Sequence changes in an antibody Fv directed at the cation-independent mannose-6-phosphate receptor

The target was a domain of the bovine cation-independent mannose-6-phosphate receptor (UniProt P08169).

Target sequence: LLCGVSDGKQRFDLSALARHSELEQNWEAVDGSQREAEKKHFFINICHRVLQTGQARGCPEDAAVCAVDKNGSKNLGRFISSPTREKGNIQLSYSDGDECGGGQKIITNITLMCKPGDLESAPVLTTSRADGCFYEFEWRTAAACVL

Starting Fv, with each chain numbered sequentially: VH: QVQLVQSGAEVKKPGASVKVSCKAFGYTFTDYYLHWVRQAPGQGLEWVGWINPNSGGTNYAQKFKGRVTMTRDTSISTAYMELSRLRSDDTAVYYCARDEGYSYGFFDYWGQGTMVTVSS VL: DIQMTQSPSSVSASVGDRVTIACRASQSISSYLNWYQQRPGKAPQLLIYAASSLQSGVPSRFSGSGSGTDFTLTINSLQPEDFATYYCQQSYRWPYTFGGGTKLEIK

This is the structural model for those sequences.
């Protein structure tokens, strides 16, 4: 698996966003559409499984995105596919997450958009499908800029 | 008012099994992990493992894997810990404790403890 | 596993004294450190969570501080009912682990 994408003319590398050590922190997003006590927290890593520390300590070992709430944690997708170019952006699709009904498994897409000079911004939840099987985040970051 | 009530003291011989119960009152049983923690006489606290009462999922400390089984019956809000192939160094008070959940992982309520004595 | 080291293992002090108890983690645990009091013959009771947050109903003479690897529990103006053993516990990752305990004896 690669943590980047090339189309023969342009090259992109997301590895600066990867968190490998338990001394680092997962990227985080919160679903603010819920009441404070019922809020769902998302822990995200790039090209790597989430670090199982803090509130993410109960996350499934192989999750690249993990949702945590009062009822436990869920695997929202694994890093098993390399990033792709999509409409001028970079898409990272994490698949083979937990079962979510009807034989389906959860998929999470992260759309990374170039924002020069900003390496420490955060992903934002943009879609949470009602059946619980699909999540989408957007992320403006310098890491998504052409090399 | 949250309360955890455990079964009574047990005396067992080496090689036997023991099953300790922990009945929950005053909260939604399936919303919180329950942990088991033991304390040998005059010793400190030792984590045994947890059960998620909602799913039945468990996680055991390595030392107890293969000898401990944690279960629950959600219809009576009761968790169980069974420890098999007992030996004298399993003599301890066994506590159940409620994990507050997804934030800081503290035990806000504890059962009264169940003394398990393993002797010839 | 994350080892938790408490010191001292025991302390003898008088009513009104200020007592501090140290807890050290073998790796950074951020603020995922909790303190419990255990009176003789009783189950442990939560005092402090998240390194410094006082549990409801706990007297204000108890306080916690620290982050990373080094943590302290402080009891200001020791009272007779504070005779107990105190444990720290990390919740940064599985398995949860406890310090060895500090037995507080009142003169």
């Amino acid at each position: 698996l690669l943590c980047g994408v090339s189309d023969g003319k342009q090259r992109f590398d997301l590895s600066a966003l990867a968190r490998h050590s338990e001394l680092e922190q997962n990227w985080e997003a919160v679903d603010g559409s819920q009441r404070e006590a019922e809020k769902k927290h998302f822990f995200i890593n790039i090209c790597h499984r989430v670090l199982q520390t803090g509130q993410a300590r109960g996350c499934p070992e192989d999750a690249a995105v993990c949702a945590v709430d009062k009822n436990g944690s869920k695997n929202l997708g694994r890093f098993i596919s390399s990033p792709t170019r999509e409409k001028g952006n970079i898409q990272l699709s994490y698949s083979d997450g937990d079962e979510c009904g009807g034989g389906q498994k959860i998929i999470t897409n992260i759309t990374l958009m170039c924002k020069p000079g900003d390496l420490e911004s955060a992903p934002v939840l943009t879609t949470s499908r009602a059946d619980g099987c699909f999540y989408e985040f957007e992320w403006r970051t310098a890491a998504a800029c052409v090399l | 008012q949250v309360q955890l009530v455990q079964s009574g003291a047990e005396v067992k011989k080496p090689g036997a099994s023991v099953k300790v119960s922990c009945k929950a009152f005053g909260y939604t049983f399936t919303d919180y992990y329950l942990h088991w923690v033991r304390q040998a006489p005059g010793q400190g606290l030792e984590w045994v493992g947890w059960i998620n009462p909602n799913s039945g999922g468990t996680n055991y400390a390595q030392k107890f894997k293969g000898r401990v089984t944690m279960t629950r019956d959600t219809s009576i809000s009761t968790a169980y810990m069974e420890l098999s192939r007992l030996r004298s160094d399993d003599t301890a008070v066994y506590y159940c404790a409620r994990d507050e959940g997804y934030s800081y992982g503290f035990f806000d309520y504890w059962g009264q403890g169940t003394m398990v004595t393993v002797s010839s | 596993d994350i080892q938790m080291t408490q010191s001292p293992s025991s302390v003898s002090a008088s009513v009104g004294d200020r007592v501090t108890i140290a807890c050290r983690a073998s790796q950074s645990i951020s603020s995922y450190l909790n303190w419990y009091q255990q009176r003789p013959g009783k189950a442990p009771q939560l005092l402090i969570y998240a390194a410094s947050s006082l549990q409801s109903g706990v007297p204000s003479r108890f306080s916690g501080s620290g982050s990373g690897t080094d943590f302290t529990l402080t009891i200001n103006s020791l009272q007779p009912e504070d005779f107990a053993t105190y444990y720290c516990q990390q919740s940064y990752r599985w398995p949860y682990t406890f310090g060895g305990g500090t037995k507080l004896e009142i003169k």

All structures and binding outcomes described here were computed predictions, and none was measured experimentally.

Step 1. The starting Fv, the first reference, received heavy D31→G, heavy G105→D and light W94→I. It had no reliable placement on the target, so the old residues had no assignable contacts. Predicted binding remained equally poor, and the changes were dropped. The variant could not be placed with confidence either.

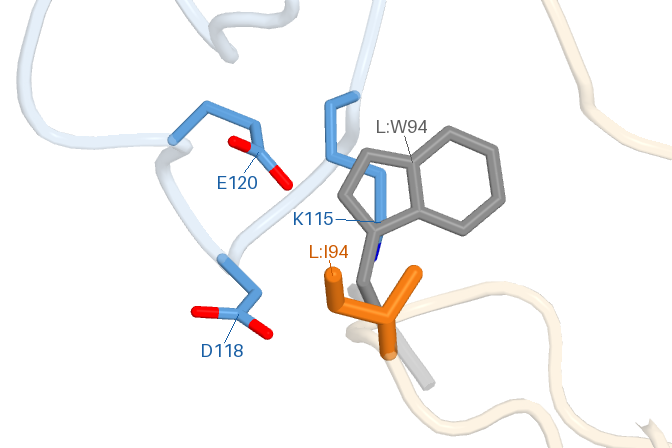
Light W94→I near target K115, D118 and E120, with the old binder overlaid on the new pose, the old side chain gray, the new one orange and target residues blue. In every panel, a dashed line is a polar contact in that particular model; a bond that most other predictions lack is treated as absent in the text.

Step 2. Heavy D31→G and light W94→I were combined with heavy Y104→E in CDR-H3, again at positions without known contacts. Binding was predicted to be just as poor, and the starting Fv remained the reference. No dependable pose emerged from which to judge the glutamate.

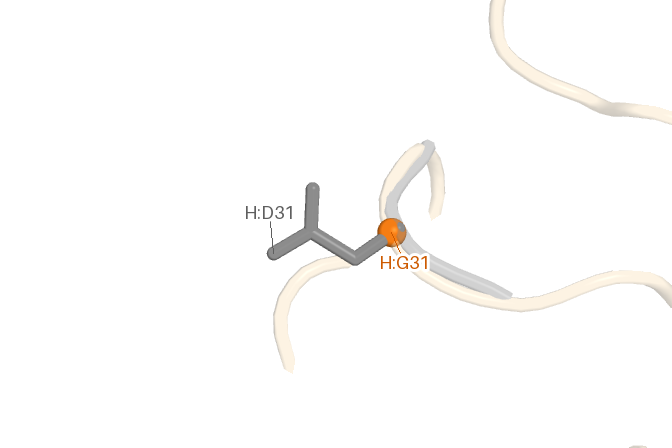
Heavy D31→G, with the old binder overlaid on the new pose and no target residue near enough to draw.

Step 3. Heavy D31→G and light W94→I were next joined by light Y96→E in CDR-L3, none of the old residues having a defined partner. This set was predicted to strengthen binding greatly and became the reference. Light E96 formed a salt bridge with target R57 and light I94 lay against the same arginine, while heavy G31 made no lasting contact. An opposite charge beside a hydrophobic surface plausibly anchored the arginine, although no change was tested alone.

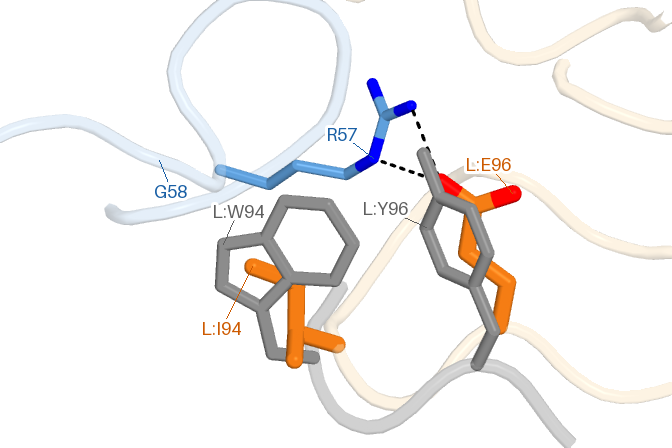
Light W94→I and Y96→E with target R57 and G58.

Step 4. The changes were heavy G31→D, heavy G101→A and light E96→Y. Neither glycine had a steady partner, whereas light E96 was paired with target R57. A large weakening of binding was predicted, and the reference was kept. The variant had no trustworthy pose. Loss of the salt bridge may have contributed, but could not be separated from the heavy-chain changes.

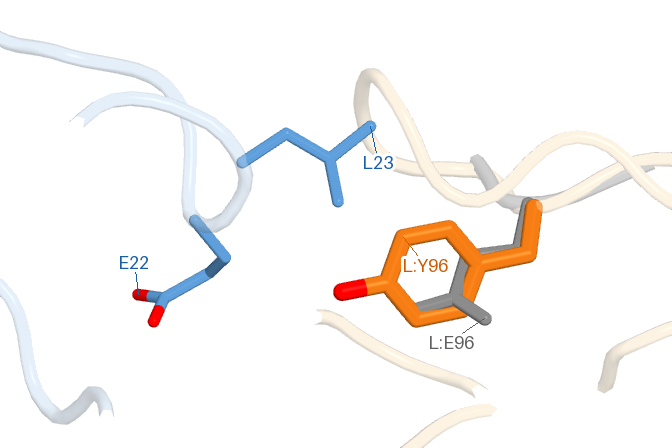
Light E96→Y near target E22 and L23, with the old binder overlaid on the new pose.

Step 5. Heavy N59→Y, D99→E and S103→D were introduced together. Heavy N59 had no regular contact, heavy D99 only grazed target R57, and heavy S103 hydrogen-bonded to the backbone of target Q55 and, through its own backbone, to target R57. The combination was predicted to weaken binding sharply and was discarded. The Fv could no longer be placed reliably. A charge may have been unsuitable at the closely engaged serine position, though the other changes could also have been responsible.

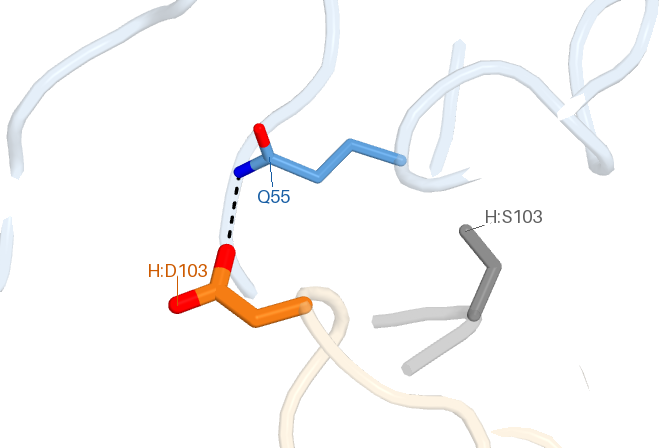
Heavy S103→D near target Q55, with the old binder overlaid on the new pose.

Step 6. Heavy G31→D and light E96→Y were paired with heavy G101→Y, replacing the unengaged glycines and the glutamate bridged to target R57. Predicted binding was much weaker, so the step 3 design stayed. No credible pose remained. Alanine and tyrosine at heavy 101 had thus fared alike, which cast suspicion on the changes shared with step 4.

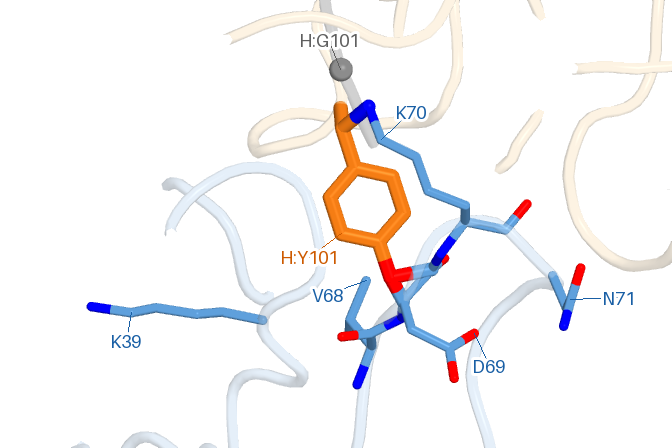
Heavy G101→Y with target K39, V68, D69, K70 and N71.

Step 7. Heavy G101→D and F106→Y, at positions lacking steady contacts, accompanied light E96→Y, which removed the salt bridge to target R57. These changes were predicted to strengthen binding and were carried forward. Light Y96 hydrogen-bonded to and rested against target R57, heavy D101 lay against target K70, and heavy Y106 had no consistent partner. Heavy Y102 exchanged its contact with target D69 for one with G72 and gained backbone hydrogen bonds to target R57 and K70. Heavy W50 lost contact with target R57, and heavy S103 its bond to the target Q55 backbone. The gain may have reflected this resettling of CDR-H3, and a charge at light 96 was evidently dispensable here.

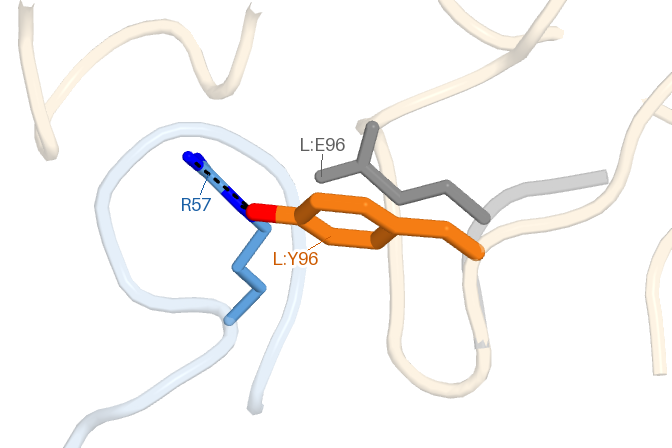
Light E96→Y with target R57.

Step 8. Heavy G31→D was combined with light S30→R in CDR-L1. The glycine had only brushed target N71, and the serine had no stable contact. Binding was predicted to weaken severely, and neither change was retained. With no reliable pose, contacts could not explain the result. Heavy G31→D had also featured in steps 4 and 6, suggesting that these backgrounds tolerated it poorly.

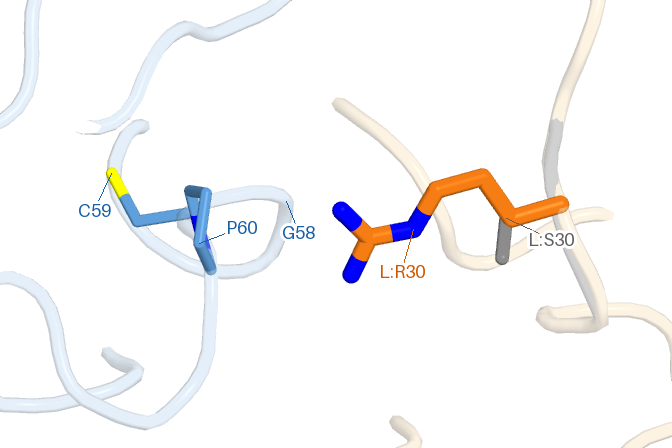
Light S30→R near target G58, C59 and P60, with the old binder overlaid on the new pose.

Step 9. Light S30→R was tried with heavy N59→R in CDR-H2, both replacing residues without steady contacts. Predicted binding was essentially unchanged, and the reference stood. Heavy R59 hydrogen-bonded to the backbone of target C59, and light R30 to target Q25. Such bonds may only have repaid the cost of ordering and desolvating long side chains. The tolerance of light R30 pointed further toward heavy D31 as the difficulty in step 8.

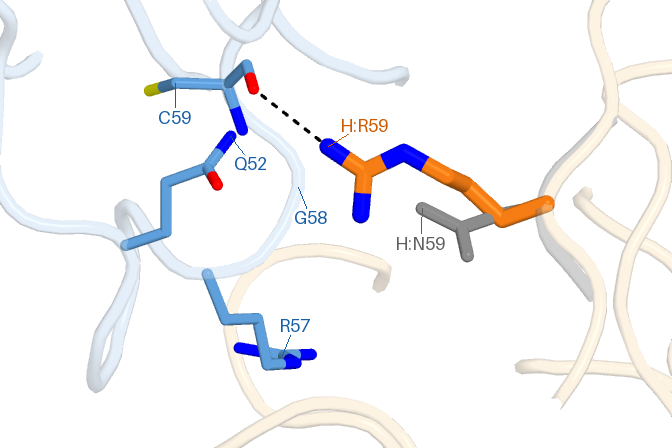
Heavy N59→R with target Q52, R57, G58 and C59.

Step 10. The single change heavy D99→G removed a CDR-H3 side chain that had no persistent target contact. It was predicted to weaken binding greatly and was rejected. The variant had no dependable placement, which direct contacts did not explain. The aspartate may have supported the loop's shape, or glycine may have made the loop too flexible.

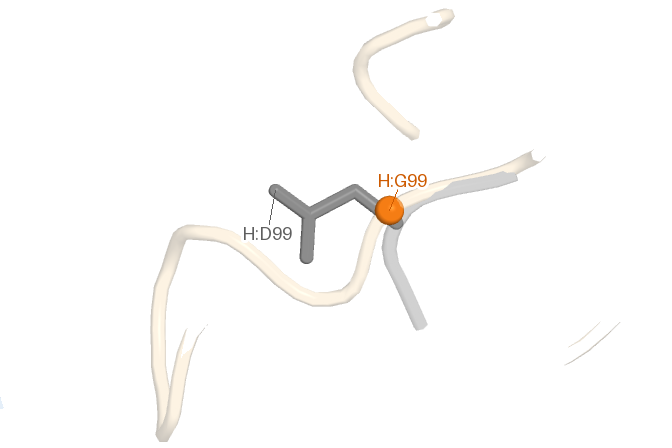
Heavy D99→G, with the old binder overlaid on the new pose and no target residue near enough to draw.

Step 11. Heavy D99→E and D101→W were made with light S28→Y and S30→R. Of the old residues, only heavy D101 had a steady contact, with target K70. A large strengthening of binding was predicted, and the variant became the reference. In a shifted pose, heavy E99 formed a salt bridge with target R57, and heavy W101 spread across target H41, V68, D69 and K70. Light Y28 met target L23, while light R30 lay against and hydrogen-bonded to target Q25. Heavy N52, N54 and S55 engaged the target loop at K70 and N71, although heavy Y33 and Y102 gave up some contacts. The longer acid and the broad indole probably reached surfaces that aspartates could not, but the credit belonged to the set.

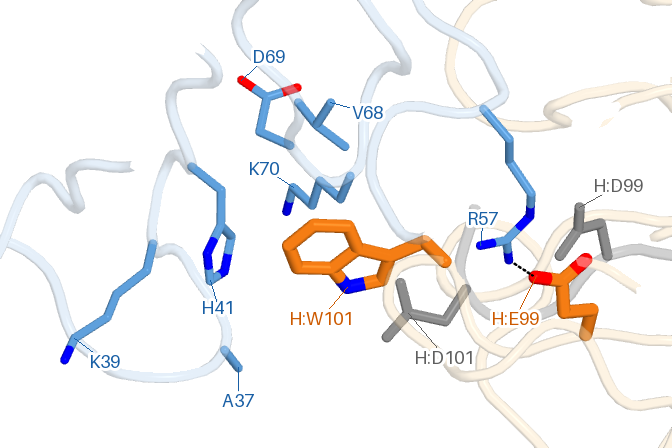
Heavy D101→W and D99→E with target H41, R57, V68, D69 and K70 among the residues drawn.

Step 12. Light R93→K altered a residue that lay against target E22 and T53 and formed a salt bridge with that glutamate. The change made little difference to predicted binding and was not adopted. Lysine reproduced these contacts, suggesting that either long, positive side chain sufficed.

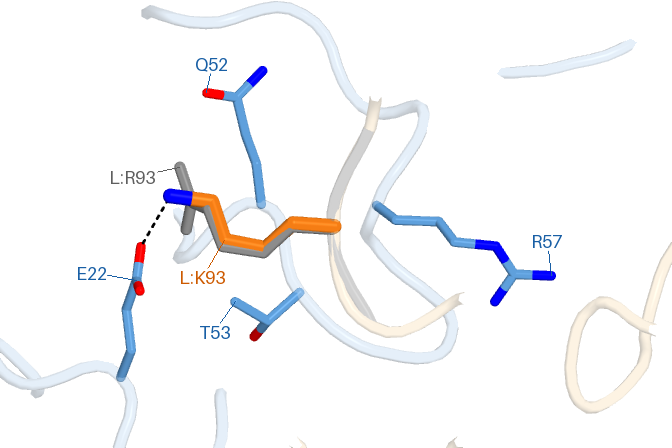
Light R93→K with target E22, Q52, T53 and R57.

Step 13. Heavy N59→R, at a still unengaged position, was paired with light R30→Y, which replaced the arginine touching and hydrogen-bonding to target Q25. Binding was predicted to stay about level, leaving the reference in place. Heavy R59 bonded to the backbone of target G58, and light Y30 to that of target L23 while resting on Q25. Elsewhere, new hydrogen bonds, including heavy Y102 to target E28, came with losses such as light Y32 to target Q55. These exchanges may have roughly cancelled.

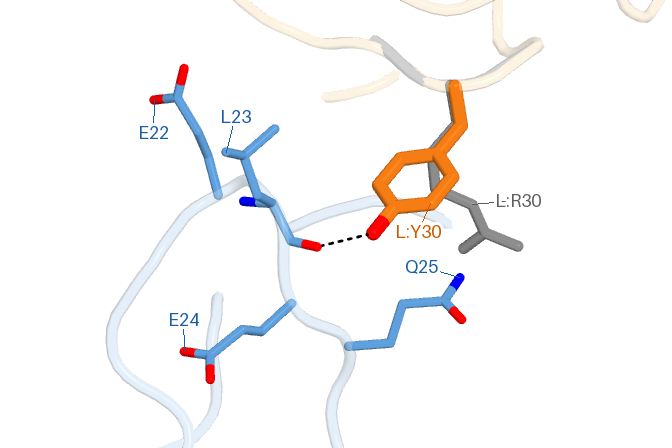
Light R30→Y with target E22, L23, E24 and Q25.

Step 14. Heavy W101→R was introduced with light Q27→R. The tryptophan had covered target H41, V68, D69 and K70, whereas the glutamine scarcely reached target E22. Together they were predicted to weaken binding drastically and were set aside. No reliable pose survived. The likelier cause was the loss of aromatic packing and the arrival of a positive charge near target K70, though the light-chain change was not excluded.

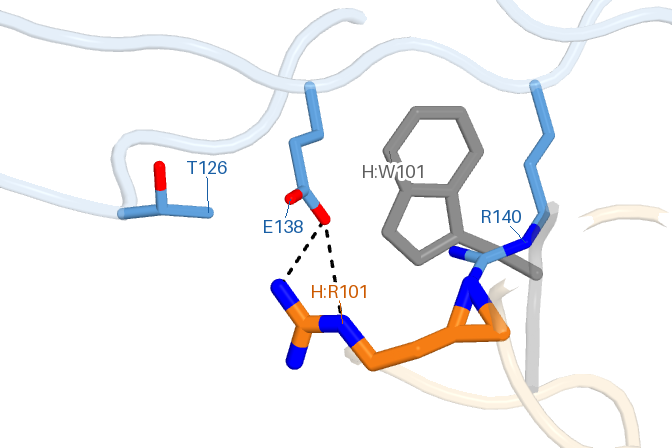
Heavy W101→R near target T126, E138 and R140, with the old binder overlaid on the new pose.

Step 15. Heavy G31→D was made alone, at a CDR-H1 position without steady contact in the reference. It was predicted to strengthen binding slightly and was kept. The restored aspartate formed a salt bridge with target K70. The contrast with steps 4, 6 and 8 suggested that its value depended on context, perhaps on the pose reached in step 11.

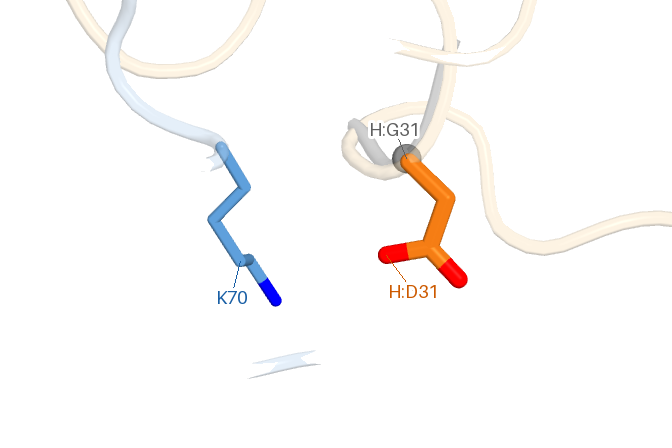
Heavy G31→D with target K70.

Step 16. Light Y92→N replaced a tyrosine that hydrogen-bonded to the backbone of target E22, lay against target T53 and G54, and shared a backbone-to-backbone bond with that glycine. Predicted binding hardly moved, and the reference was retained. Asparagine preserved the target T53 contact and the backbone pairing, and added a bond to the target G54 backbone. Heavy W101 also reached target A37, and light Q27 target E22. The main chain at light 92 therefore seemed to matter more than the ring.

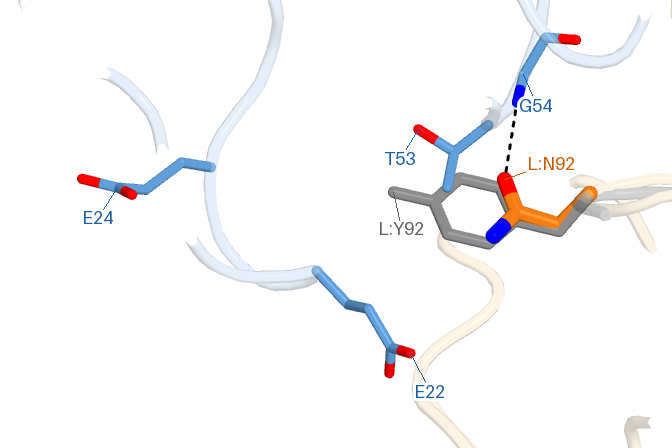
Light Y92→N with target E22, E24, T53 and G54.

The best design overall was that of step 15, which had a confidently modelled interface and was predicted to bind far more strongly than the starting Fv. It carried heavy D99→E, G101→W and F106→Y, and light S28→Y, S30→R and W94→I.

Final Fv: VH: QVQLVQSGAEVKKPGASVKVSCKAFGYTFTDYYLHWVRQAPGQGLEWVGWINPNSGGTNYAQKFKGRVTMTRDTSISTAYMELSRLRSDDTAVYYCAREEWYSYGYFDYWGQGTMVTVSS VL: DIQMTQSPSSVSASVGDRVTIACRASQYIRSYLNWYQQRPGKAPQLLIYAASSLQSGVPSRFSGSGSGTDFTLTINSLQPEDFATYYCQQSYRIPYTFGGGTKLEIK

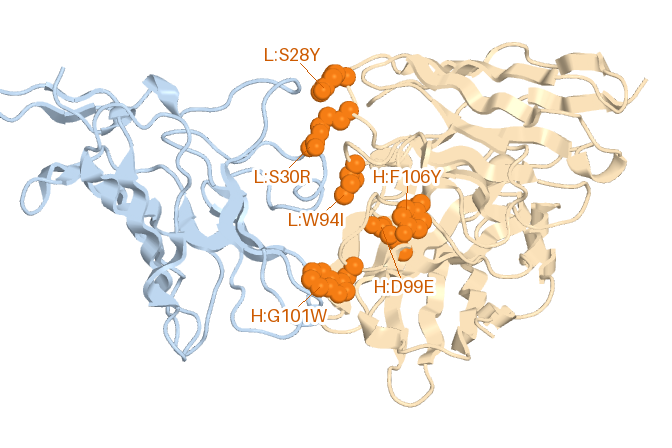
The final complex, with the target pale blue, the binder pale orange and side chains that differ from the start as orange spheres.

The predictions favored a binder that surrounded target R57 with an acid at heavy 99, an aliphatic side chain at light 94, a hydrogen-bonding tyrosine at light 96, and the backbones of heavy S103 and light S91. They also favored a broad aromatic residue at heavy 101 over target H41 and V68 to K70, with heavy Y102 alongside. Small polar residues at heavy 52, 54 and 55 held the backbone of target K70 and N71, and an aspartate at heavy 31 helped slightly once this arrangement was present. On the light chain, Y28 and R30 covered target E22, L23 and Q25, while Y32 and Y92 engaged the target loop from T53 to Q55.

There was latitude for arginine or tyrosine at light 30, tyrosine or asparagine at light 92, and arginine or lysine at light 93, whereas arginine at heavy 59 brought no evident gain. The predictions argued against glycine at heavy 99 and, less certainly because other changes accompanied them, against arginine at heavy 101 and aspartate at heavy 103.